# Reshaping a nanobody against an FMN-binding protein

The starting design is a 124-residue nanobody that sits against a helix and neighbouring loops of an FMN-binding domain-containing protein from Nitrospirota. Every structure and binding effect here is computed rather than measured.

Target: MTVRTWPFVILLAALLAPSTAWAERIWDAELKRYLTEQEMSHAEVFLTEDDALKLMFPTSERIRKDSIHLTPEKKNQIEERIGWKFPEEGFEVFIGETGTKIDGYAMIQNTIGKHKPMTYMVGVDPTGACTNVELLVFREARGSEVRTKRFNAQYEGKTVSDPIRINRDIINISGATMSVRSFSAGVKRVLVLIDEYYLKPIGLGSDSVAARKAEKGFFGMLFGN

Starting design: EVQLVESGGGLVQPGGSLRLSCAASGFDFDDYRMSWVRQAPGKGLEWVAVISRMGKNKDYVDSVKGRFTISRDNAKKSLYLQMNSLRAEDTAVYYCARNSLYYPDYGLEGIDVRGQGTLVTVSS

Backbone model:
Amino acid sequence: MTVRTWPFVILLAALLAPSTAWAERIWDAELKRYLTEQEMSHAEVFLTEDDALKLMFPTSERIRKDSIHLTPEKKNQIEERIGWKFPEEGFEVFIGETGTKIDGYAMIQNTIGKHKPMTYMVGVDPTGACTNVELLVFREARGSEVRTKRFNAQYEGKTVSDPIRINRDIINISGATMSVRSFSAGVKRVLVLIDEYYLKPIGLGSDSVAARKAEKGFFGMLFGN
Amino acid sequence: EVQLVESGGGLVQPGGSLRLSCAASGFDFDDYRMSWVRQAPGKGLEWVAVISRMGKNKDYVDSVKGRFTISRDNAKKSLYLQMNSLRAEDTAVYYCARNSLYYPDYGLEGIDVRGQGTLVTVSS
């Protein structure tokens, strides 16, 4: 009885939210449109946005919001870099700060597993390495095993130079293959977006002299340089 | 209507080469990742290769890496598979396949359309 009251609150919010993204517009590739509120109604919530942010920024003094706006040219560049096309035209970014220092970045992602999107947050440190991945909402019958720490710890330390792919550097979960691929694709997208929009502009991105030295040092160790 | 028409299959000796082509029509070819999949006699479908919509990102199943090259020509609405150093285990029907728009998975379950296929036989 009490549980049924909350679905009506969601419907009222949708009715009151004019033409904006209603925060969580979810694209369905089979229908070639955004899902309706009714189509998203069966969801398992594991973590709220606020609780996920506390996990991403446990010691930050404040969390600031910023936005990425994708021009068509930049969107095409990102899509080619990650290898798949996506419907979003922009993203919100959470930035953890202490004093004048940036502690890291976090982004919410919505990517389709099998038929319905998963909602998760990806944390990134100031050097561009993944720090944490947390599942917030799951909308499929199977595949939520990607929420386990045993599984999602595999993304910790990954950067844009890593494949972040099933049966390469990410070990699959039997029965959850599409969720694992989708989760991995979204993590890669976050790392690329942070690299392009926050690290490259300040000389700390994947194209920096420091990044090239790290690569040379690694290859030098392998080849005797 | 969406159509994918494969060509270029045939009989070839081990160590030989073939180039498969796929002509696409009925959709905006430039918007889609494209794949090759294959089915060996008596076996299930196997994903072989994928190429991003502008051709910058490619991936292959491990058994064909270094031997096969996927490519595309968006002006001609065409997908290609250059197959070198062919082995008997490469014998299969090869299908041109379109990946779902906005679907990040590109394995077999990310495919929404495929063609009729072209047979490749690698035999002494």
């Amino acid at each position: 009885m009490t549980v049924r009251t909350w679905p009506f609150v969601i419907l009222l919010a949708a009715l009151l939210a004019p033409s904006t993204a209603w925060a969580e517009r979810i694209w369905d590739a089979e229908l070639k449109r955004y899902l309706t509120e009714q189509e998203m109604s069966h969801a398992e919530v594991f973590l709220t946005e606020d609780d996920a942010l506390k996990l991403m920024f446990p010691t930050s003094e404040r969390i600031r919001k910023d936005s990425i706006h994708l021009t068509p040219e930049k969107k095409n560049q990102i899509e080619e870099r990650i290898g798949w096309k996506f419907p979003e035209e922009g993203f919100e970014v959470f930035i953890g700060e202490t004093g004048t220092k940036i502690d890291g970045y976090a982004m919410i992602q919505n990517t389709i597993g099998k038929h319905k999107p998963m909602t998760y947050m990806v944390g990134v440190d100031p050097t561009g390495a993944c720090t944490n991945v947390e599942l917030l909402v799951f909308r499929e019958a199977r595949g939520s095993e990607v929420r386990t720490k045993r599984f999602n710890a595999q993304y910790e330390g990954k950067t844009v130079s890593d494949p972040i792919r099933i049966n390469r550097d990410i070990i699959n979960i039997s029965g959850a293959t599409m969720s694992v691929r989708s989760f991995s694709a979204g993590v890669k997208r976050v790392l690329v977006l942070i690299d392009e929009y926050y690290l490259k502009p300040i000389g700390l991105g994947s194209d920096s002299v420091a990044a090239r030295k790290a690569e040379k040092g690694f290859f030098g160790m392998l080849f005797g340089n | 209507e969406v159509q994918l028409v494969e060509s270029g299959g045939g009989l070839v000796q081990p160590g030989g080469s073939l180039r498969l082509s796929c002509a696409a029509s009925g959709f905006d070819f430039d918007d889609y990742r494209m794949s090759w999949v294959r089915q060996a006699p008596g076996k299930g479908l196997e994903w072989v290769a994928v190429i991003s919509r502008m051709g910058k990102n490619k991936d292959y199943v491990d058994s064909v890496k270094g031997r096969f090259t996927i490519s595309r020509d968006n002006a001609k609405k065409s997908l290609y598979l250059q197959m070198n150093s062919l082995r008997a285990e490469d014998t299969a029907v090869y299908y041109c396949a379109r990946n779902s728009l906005y679907y990040p998975d590109y394995g077999l379950e990310g495919i929404d359309v495929r063609g009729q296929g072209t047979l490749v036989t690698v035999s002494s």

Numbering runs sequentially along each chain, without an antibody scheme. The binder's CDR2 loop gathers around target Glu80, CDR1 meets target Gly83 to Lys85, and CDR3 reaches across to target Arg165 and Arg181.

## 1. Methionine 54 to arginine

Problem: Would arginine 54 make a stronger or a weaker candidate?

Solution: Weaker, the prediction suggests. In CDR2, Met54 rests against target Glu80 and hydrogen-bonds to it through the backbone. Arginine offers a complementary charge, yet the design finds no reliable pose. Another long, positive side chain may fit poorly beside the binder's Arg53 and Lys56.

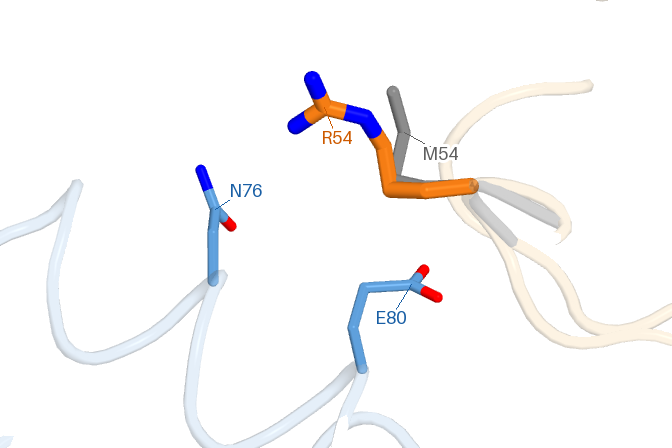
Methionine 54 (gray) to arginine (orange), laid onto the earlier pose, with target Asn76 and Glu80 in blue. Here and below, any dashes link polar atoms that lie close in one sampled model; only those that persist from model to model count as bonds in the text.

## 2. Aspartate 59 to glutamate, tyrosine 102 to aspartate

Problem: With only these swaps, would binding remain the same?

Solution: No, it is predicted to decrease. Asp59 in CDR2 forms salt bridges with target Arg165 and Arg168, while Tyr102 in CDR3 lies against target Lys85, Phe86 and Pro87. The variant cannot be placed with confidence, and neither swap can be blamed alone.

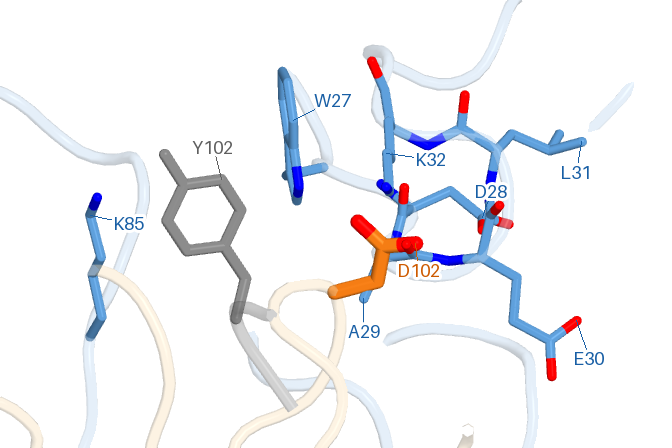
Tyrosine 102 to aspartate, laid onto the earlier pose, with target Trp27 to Lys32 and Lys85.

## 3. Tyrosine 103 to aspartate

Problem: Is this CDR3 swap neutral for binding?

Solution: No, it is modelled as detrimental. Tyr103 leans on target Ile112 and Lys114 and hydrogen-bonds to the target backbone at Gly113 and Lys114. Aspartate leaves the pose uncertain, perhaps because a short, charged group suits that spot poorly.

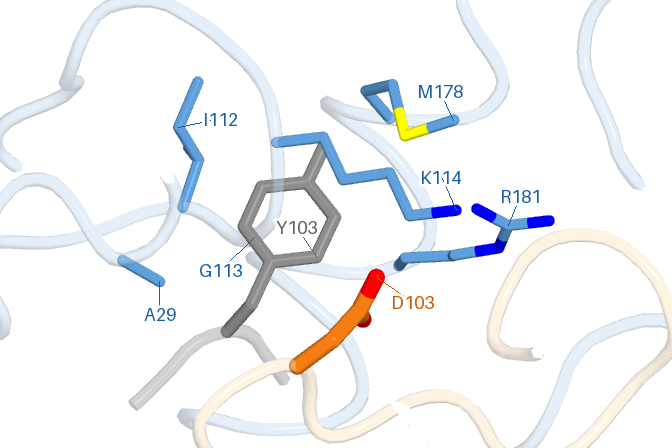
Tyrosine 103 to aspartate, with target Ile112, Gly113, Lys114 and Arg181.

## 4. Methionine 54 to serine, glycine 107 to aspartate

Problem: I need a binder at least as good as the running best. Does this pair clear that bar?

Solution: Yes, it roughly matches it in predicted binding, though a tie leaves the starting design in place. Ser54 hydrogen-bonds to target Glu80, and Asp107 in CDR3 forms a salt bridge with target Arg181, which glycine only grazed. Binder Arg33 and Lys56 lose contacts, possibly offsetting the gains.

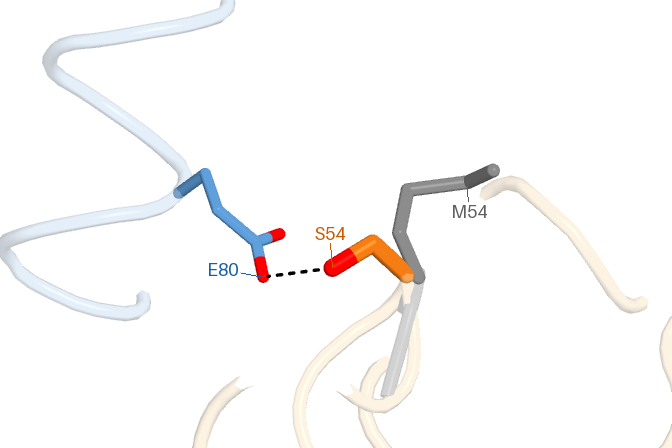
Methionine 54 to serine beside target Glu80, with the old binder laid onto the new pose.

## 5. Asparagine 57 to tyrosine

Problem: Does this CDR2 swap leave binding better or worse?

Solution: Better, by prediction, and it becomes the running best. Asn57 hydrogen-bonds to the backbone of target Glu80, whereas tyrosine lies against target Glu80 and Arg81, plausibly covering their carbon stems. The pose shifts: binder Arg53 lets go of target Asn76 and Glu79, while CDR3 gains salt bridges to target Arg165 and Arg181.

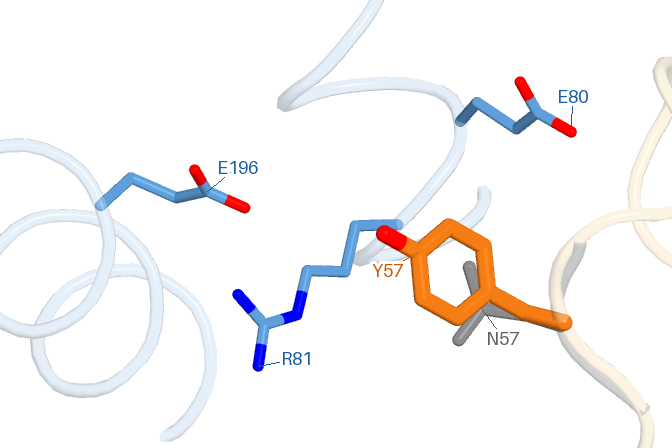
Asparagine 57 to tyrosine near target Glu80, Arg81 and Glu196, with the old binder laid onto the new pose.

## 6. Tyrosine 102 to histidine, tyrosine 106 to valine

Problem: Would these CDR3 swaps make a stronger or a weaker candidate?

Solution: Far weaker, the modelling suggests. Tyr102 rests on target Lys85 and Tyr106 on target Arg165. With both replaced, no dependable pose emerges. Valine may be too short to cover the arginine, but the pair does not isolate that effect.

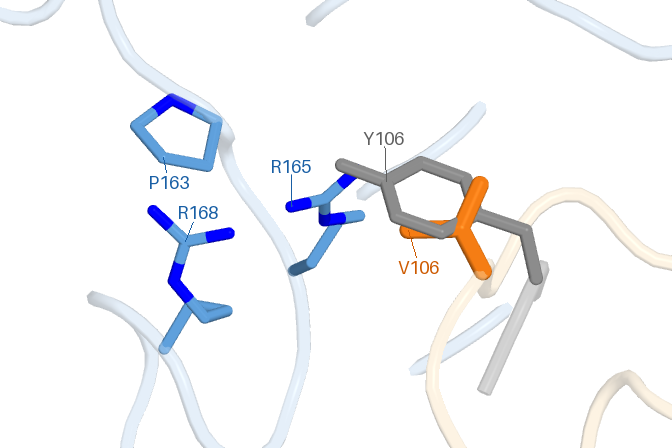
Tyrosine 106 to valine, with target Pro163, Arg165 and Arg168.

## 7. Leucine 101 to proline

Problem: If this were the only difference from the running best, would binding remain the same?

Solution: No, it is predicted to increase, so proline stays. This CDR3 position keeps its backbone-to-backbone hydrogen bond with target Lys85 and now also nestles against that residue. Proline's ring restricts the backbone and may steady the loop in a useful shape.

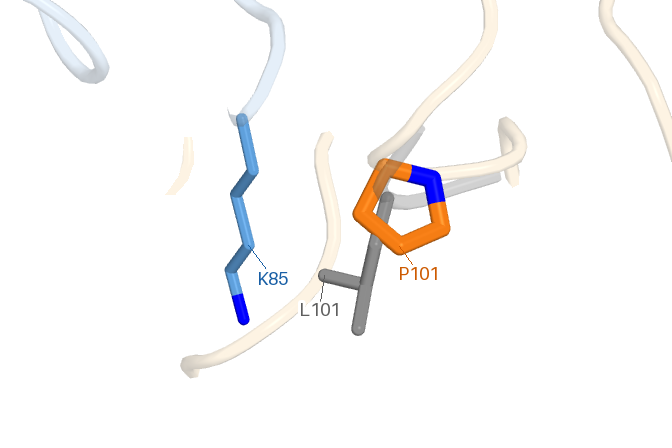
Leucine 101 to proline, with target Lys85.

## 8. Methionine 54 to asparagine, tyrosine 57 to asparagine

Problem: Is this CDR2 pair neutral for binding?

Solution: No, it is computed to be severely detrimental. Met54 and Tyr57 together cover target Glu80 and Arg81, and with two asparagines the pose becomes unreliable. Undoing the tyrosine probably contributes, though its share is unknown.

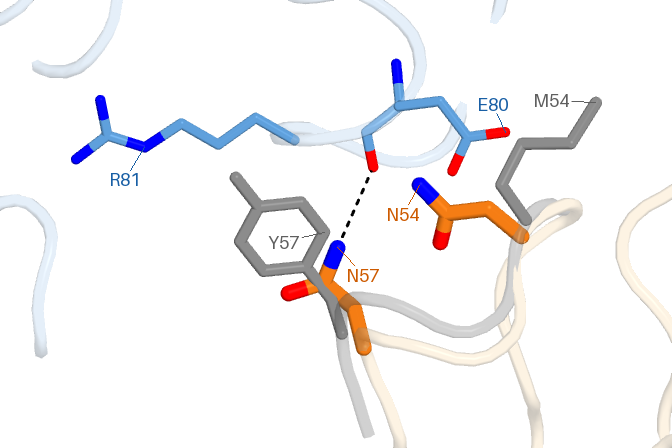
Methionine 54 and tyrosine 57 to asparagine, with target Glu80 and Arg81.

## 9. Tyrosine 103 to serine

Problem: Is the serine design at least as good as the running best?

Solution: Yes, predicted binding is about level, but the swap is not carried forward. In the current pose, Tyr103 lies against target Arg181 and hydrogen-bonds to it, while serine merely brushes target Trp84. The ring appears dispensable here, which its contacts would not suggest.

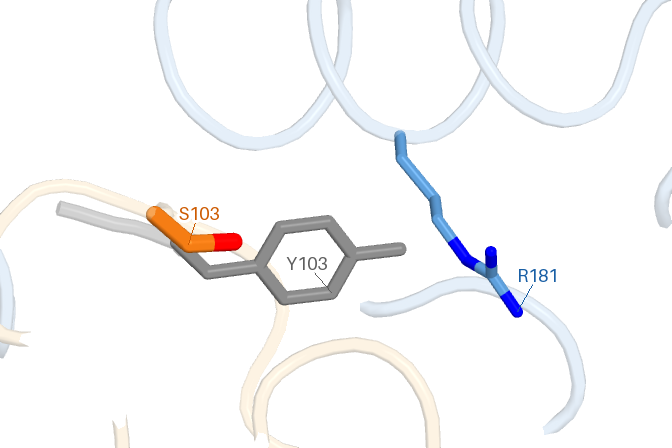
Tyrosine 103 to serine, with target Arg181.

## 10. Methionine 54 to alanine

Problem: Does alanine leave binding better or worse?

Solution: Neither; computed binding looks about equal, and the running best stands. Alanine gives up methionine's packing against target Glu80 but keeps the backbone hydrogen bond, suggesting that the long side chain adds little.

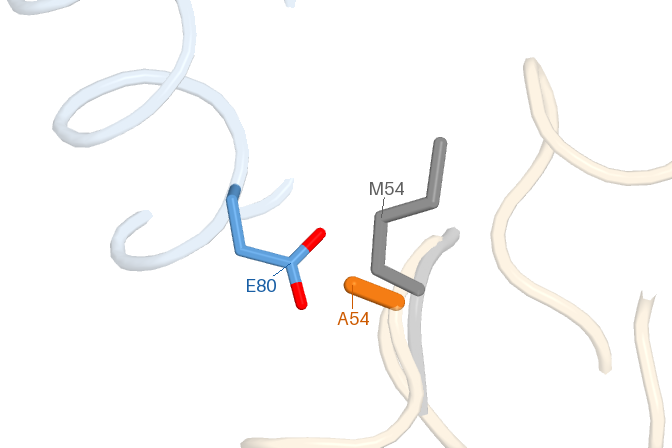
Methionine 54 to alanine, with target Glu80.

## 11. Methionine 54 to alanine, leucine 108 to valine

Problem: Would this pair make a stronger or a weaker candidate?

Solution: Stronger, by prediction, and both swaps are kept. Ala54 again holds its backbone bond to target Glu80, and binder Ser52 now presses against that glutamate. Alanine alone was neutral, which points to Val108 or the combination. Neither leucine nor valine at this CDR3 position steadily touches the target, so its effect may be indirect.

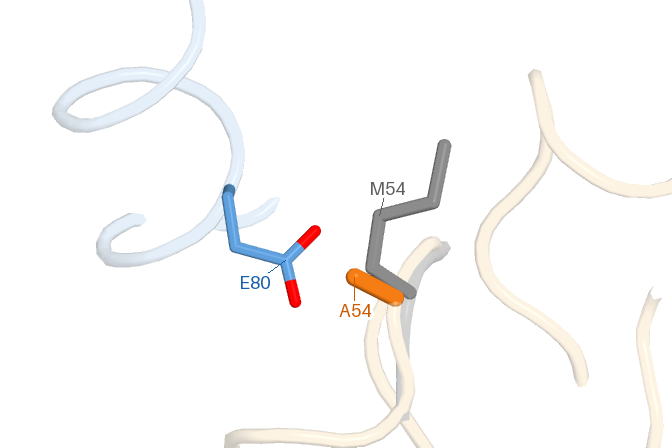
Methionine 54 to alanine in the paired design, with target Glu80.

## 12. Asparagine 99 to isoleucine, glycine 107 to aspartate

Problem: With only these CDR3 swaps, would binding remain the same?

Solution: No, it is expected to increase, and both join the running best. Gly107 hardly reaches target Arg165, whereas Asp107 forms a salt bridge with target Arg181, which loses its bridge to binder Glu109. Position 99 has no stable target contact before or after. The new charge pair is a tempting explanation, but it also appeared in design 4's tie, so it cannot take sole credit.

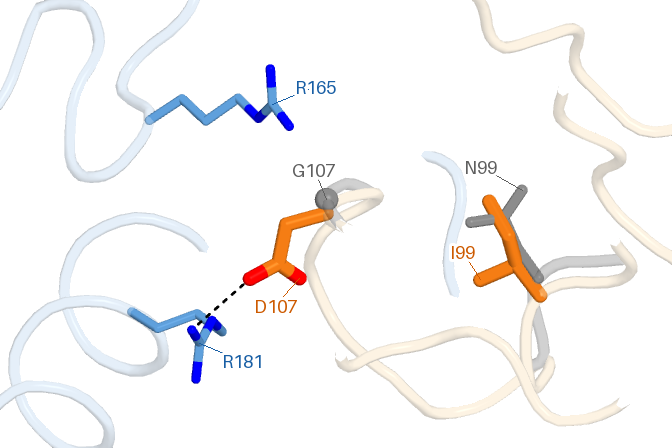
Glycine 107 to aspartate and asparagine 99 to isoleucine, with target Arg165 and Arg181.

## 13. Tyrosine 102 to aspartate

Problem: Is this swap neutral on its own?

Solution: Yes, it is modelled as neutral, and tyrosine stays. The ring rests on target Lys85, while aspartate only skims target Trp84 and Lys85, so that packing seems optional. This casts suspicion on Glu59 in design 2, although the binder has changed since then.

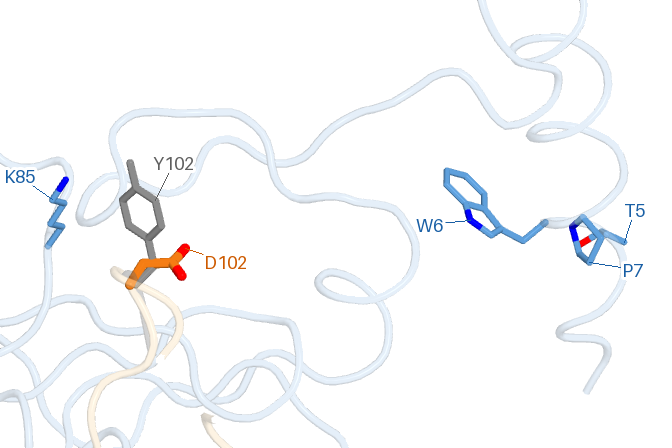
Tyrosine 102 to aspartate, with target Thr5, Trp6, Pro7 and Lys85.

## 14. Arginine 33 to phenylalanine, serine 52 to arginine

Problem: Does this pair at least match the running best?

Solution: No, its predicted binding falls short. In CDR1, Phe33 lies on target Gly83 and Trp84 but lacks arginine's hydrogen bond to the Gly83 backbone. In CDR2, Arg52 trades serine's bond to target Glu80 for bonds to the target backbone at Glu80 and Arg81. The pose shifts and binder Gly55 and Lys56 lose their backbone bonds to that glutamate, possibly through crowding.

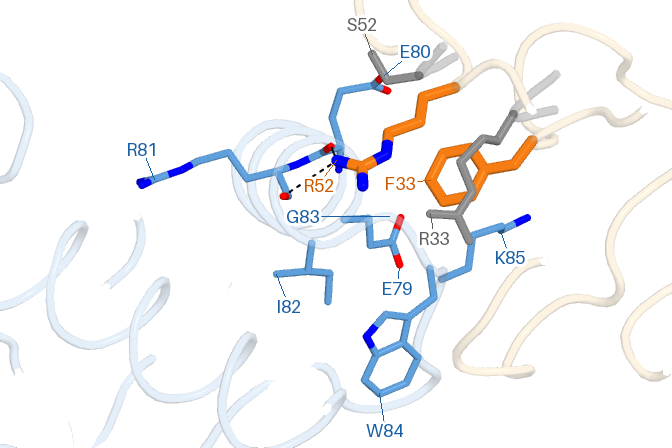
Arginine 33 to phenylalanine and serine 52 to arginine, with target Glu79 to Lys85.

## 15. Aspartate 105 to glutamine, aspartate 107 to tyrosine

Problem: Do these CDR3 swaps leave binding better or worse?

Solution: Far worse, in the prediction. Asp105 forms salt bridges with target Arg165 and Arg181, and Asp107 with the latter. The uncharged replacements yield no trustworthy pose, suggesting that these arginines need at least one of the two acids.

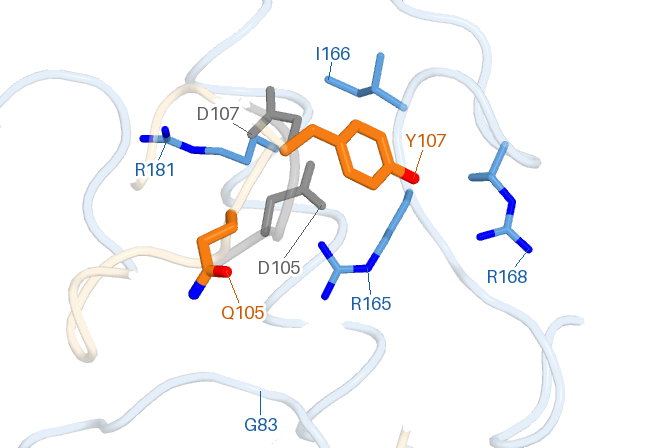
Aspartate 105 to glutamine and aspartate 107 to tyrosine, with target Arg165, Arg168 and Arg181.

## 16. Lysine 56 to serine

Problem: Would this CDR2 swap make a stronger or a weaker candidate?

Solution: Weaker, as computed. Serine keeps the backbone bond to target Glu80 and adds a side-chain one, but lysine's packing there disappears. Binder Gly55 also loses its bond, and binder Tyr57 lifts off target Glu80 and Arg81. One extra hydrogen bond apparently does not repay those losses.

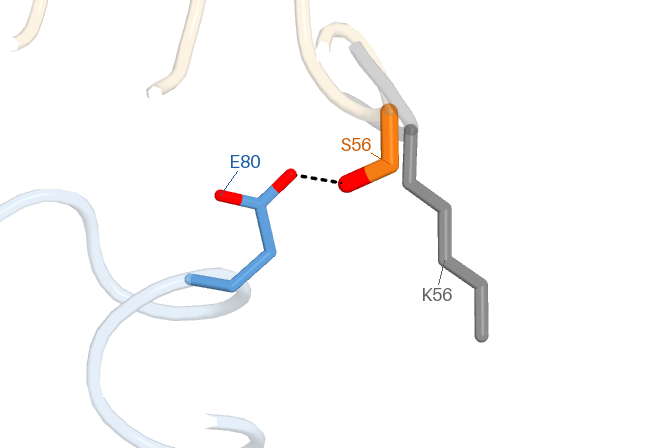
Lysine 56 to serine, with target Glu80.

## What this target wants

The overall best is design 12, predicted to bind far better than the start. It carries Ala54, Tyr57, Ile99, Pro101, Asp107 and Val108.

Final design: EVQLVESGGGLVQPGGSLRLSCAASGFDFDDYRMSWVRQAPGKGLEWVAVISRAGKYKDYVDSVKGRFTISRDNAKKSLYLQMNSLRAEDTAVYYCARISPYYPDYDVEGIDVRGQGTLVTVSS

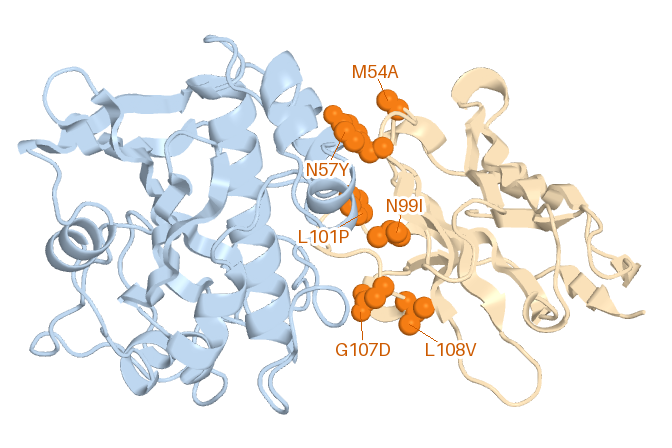
The final complex, with the target pale blue, the binder pale orange and side chains that differ from the start as orange spheres.

The predictions favor a CDR2 that cradles target Glu80 with Ser52 and backbone hydrogen bonds from positions 53 to 56, supported by packing from Lys56 and an aromatic ring at 57. Position 54 can be small. Nearby, they favor Pro101 against target Lys85, and the best design retains Arg33's bond to target Gly83.

They also favor acids facing the target's arginines: Asp105 and Asp107 at target Arg181, with Asp105 also reaching target Arg165, where binder Tyr106 rests. Binder Asp59 and Asp62 pair with target Arg168. The rings at binder positions 102 and 103 each look dispensable in later designs, while Ile99 and Val108 accompany gains without steady contact.

The predictions argue against arginine at 54, serine at 56 and aspartate at 103. They also disfavor the paired swaps at 33 and 52 and at 59 and 102. The steepest predicted losses follow placing asparagine at both 54 and 57, replacing Tyr102 and Tyr106 together, or removing both acids at 105 and 107.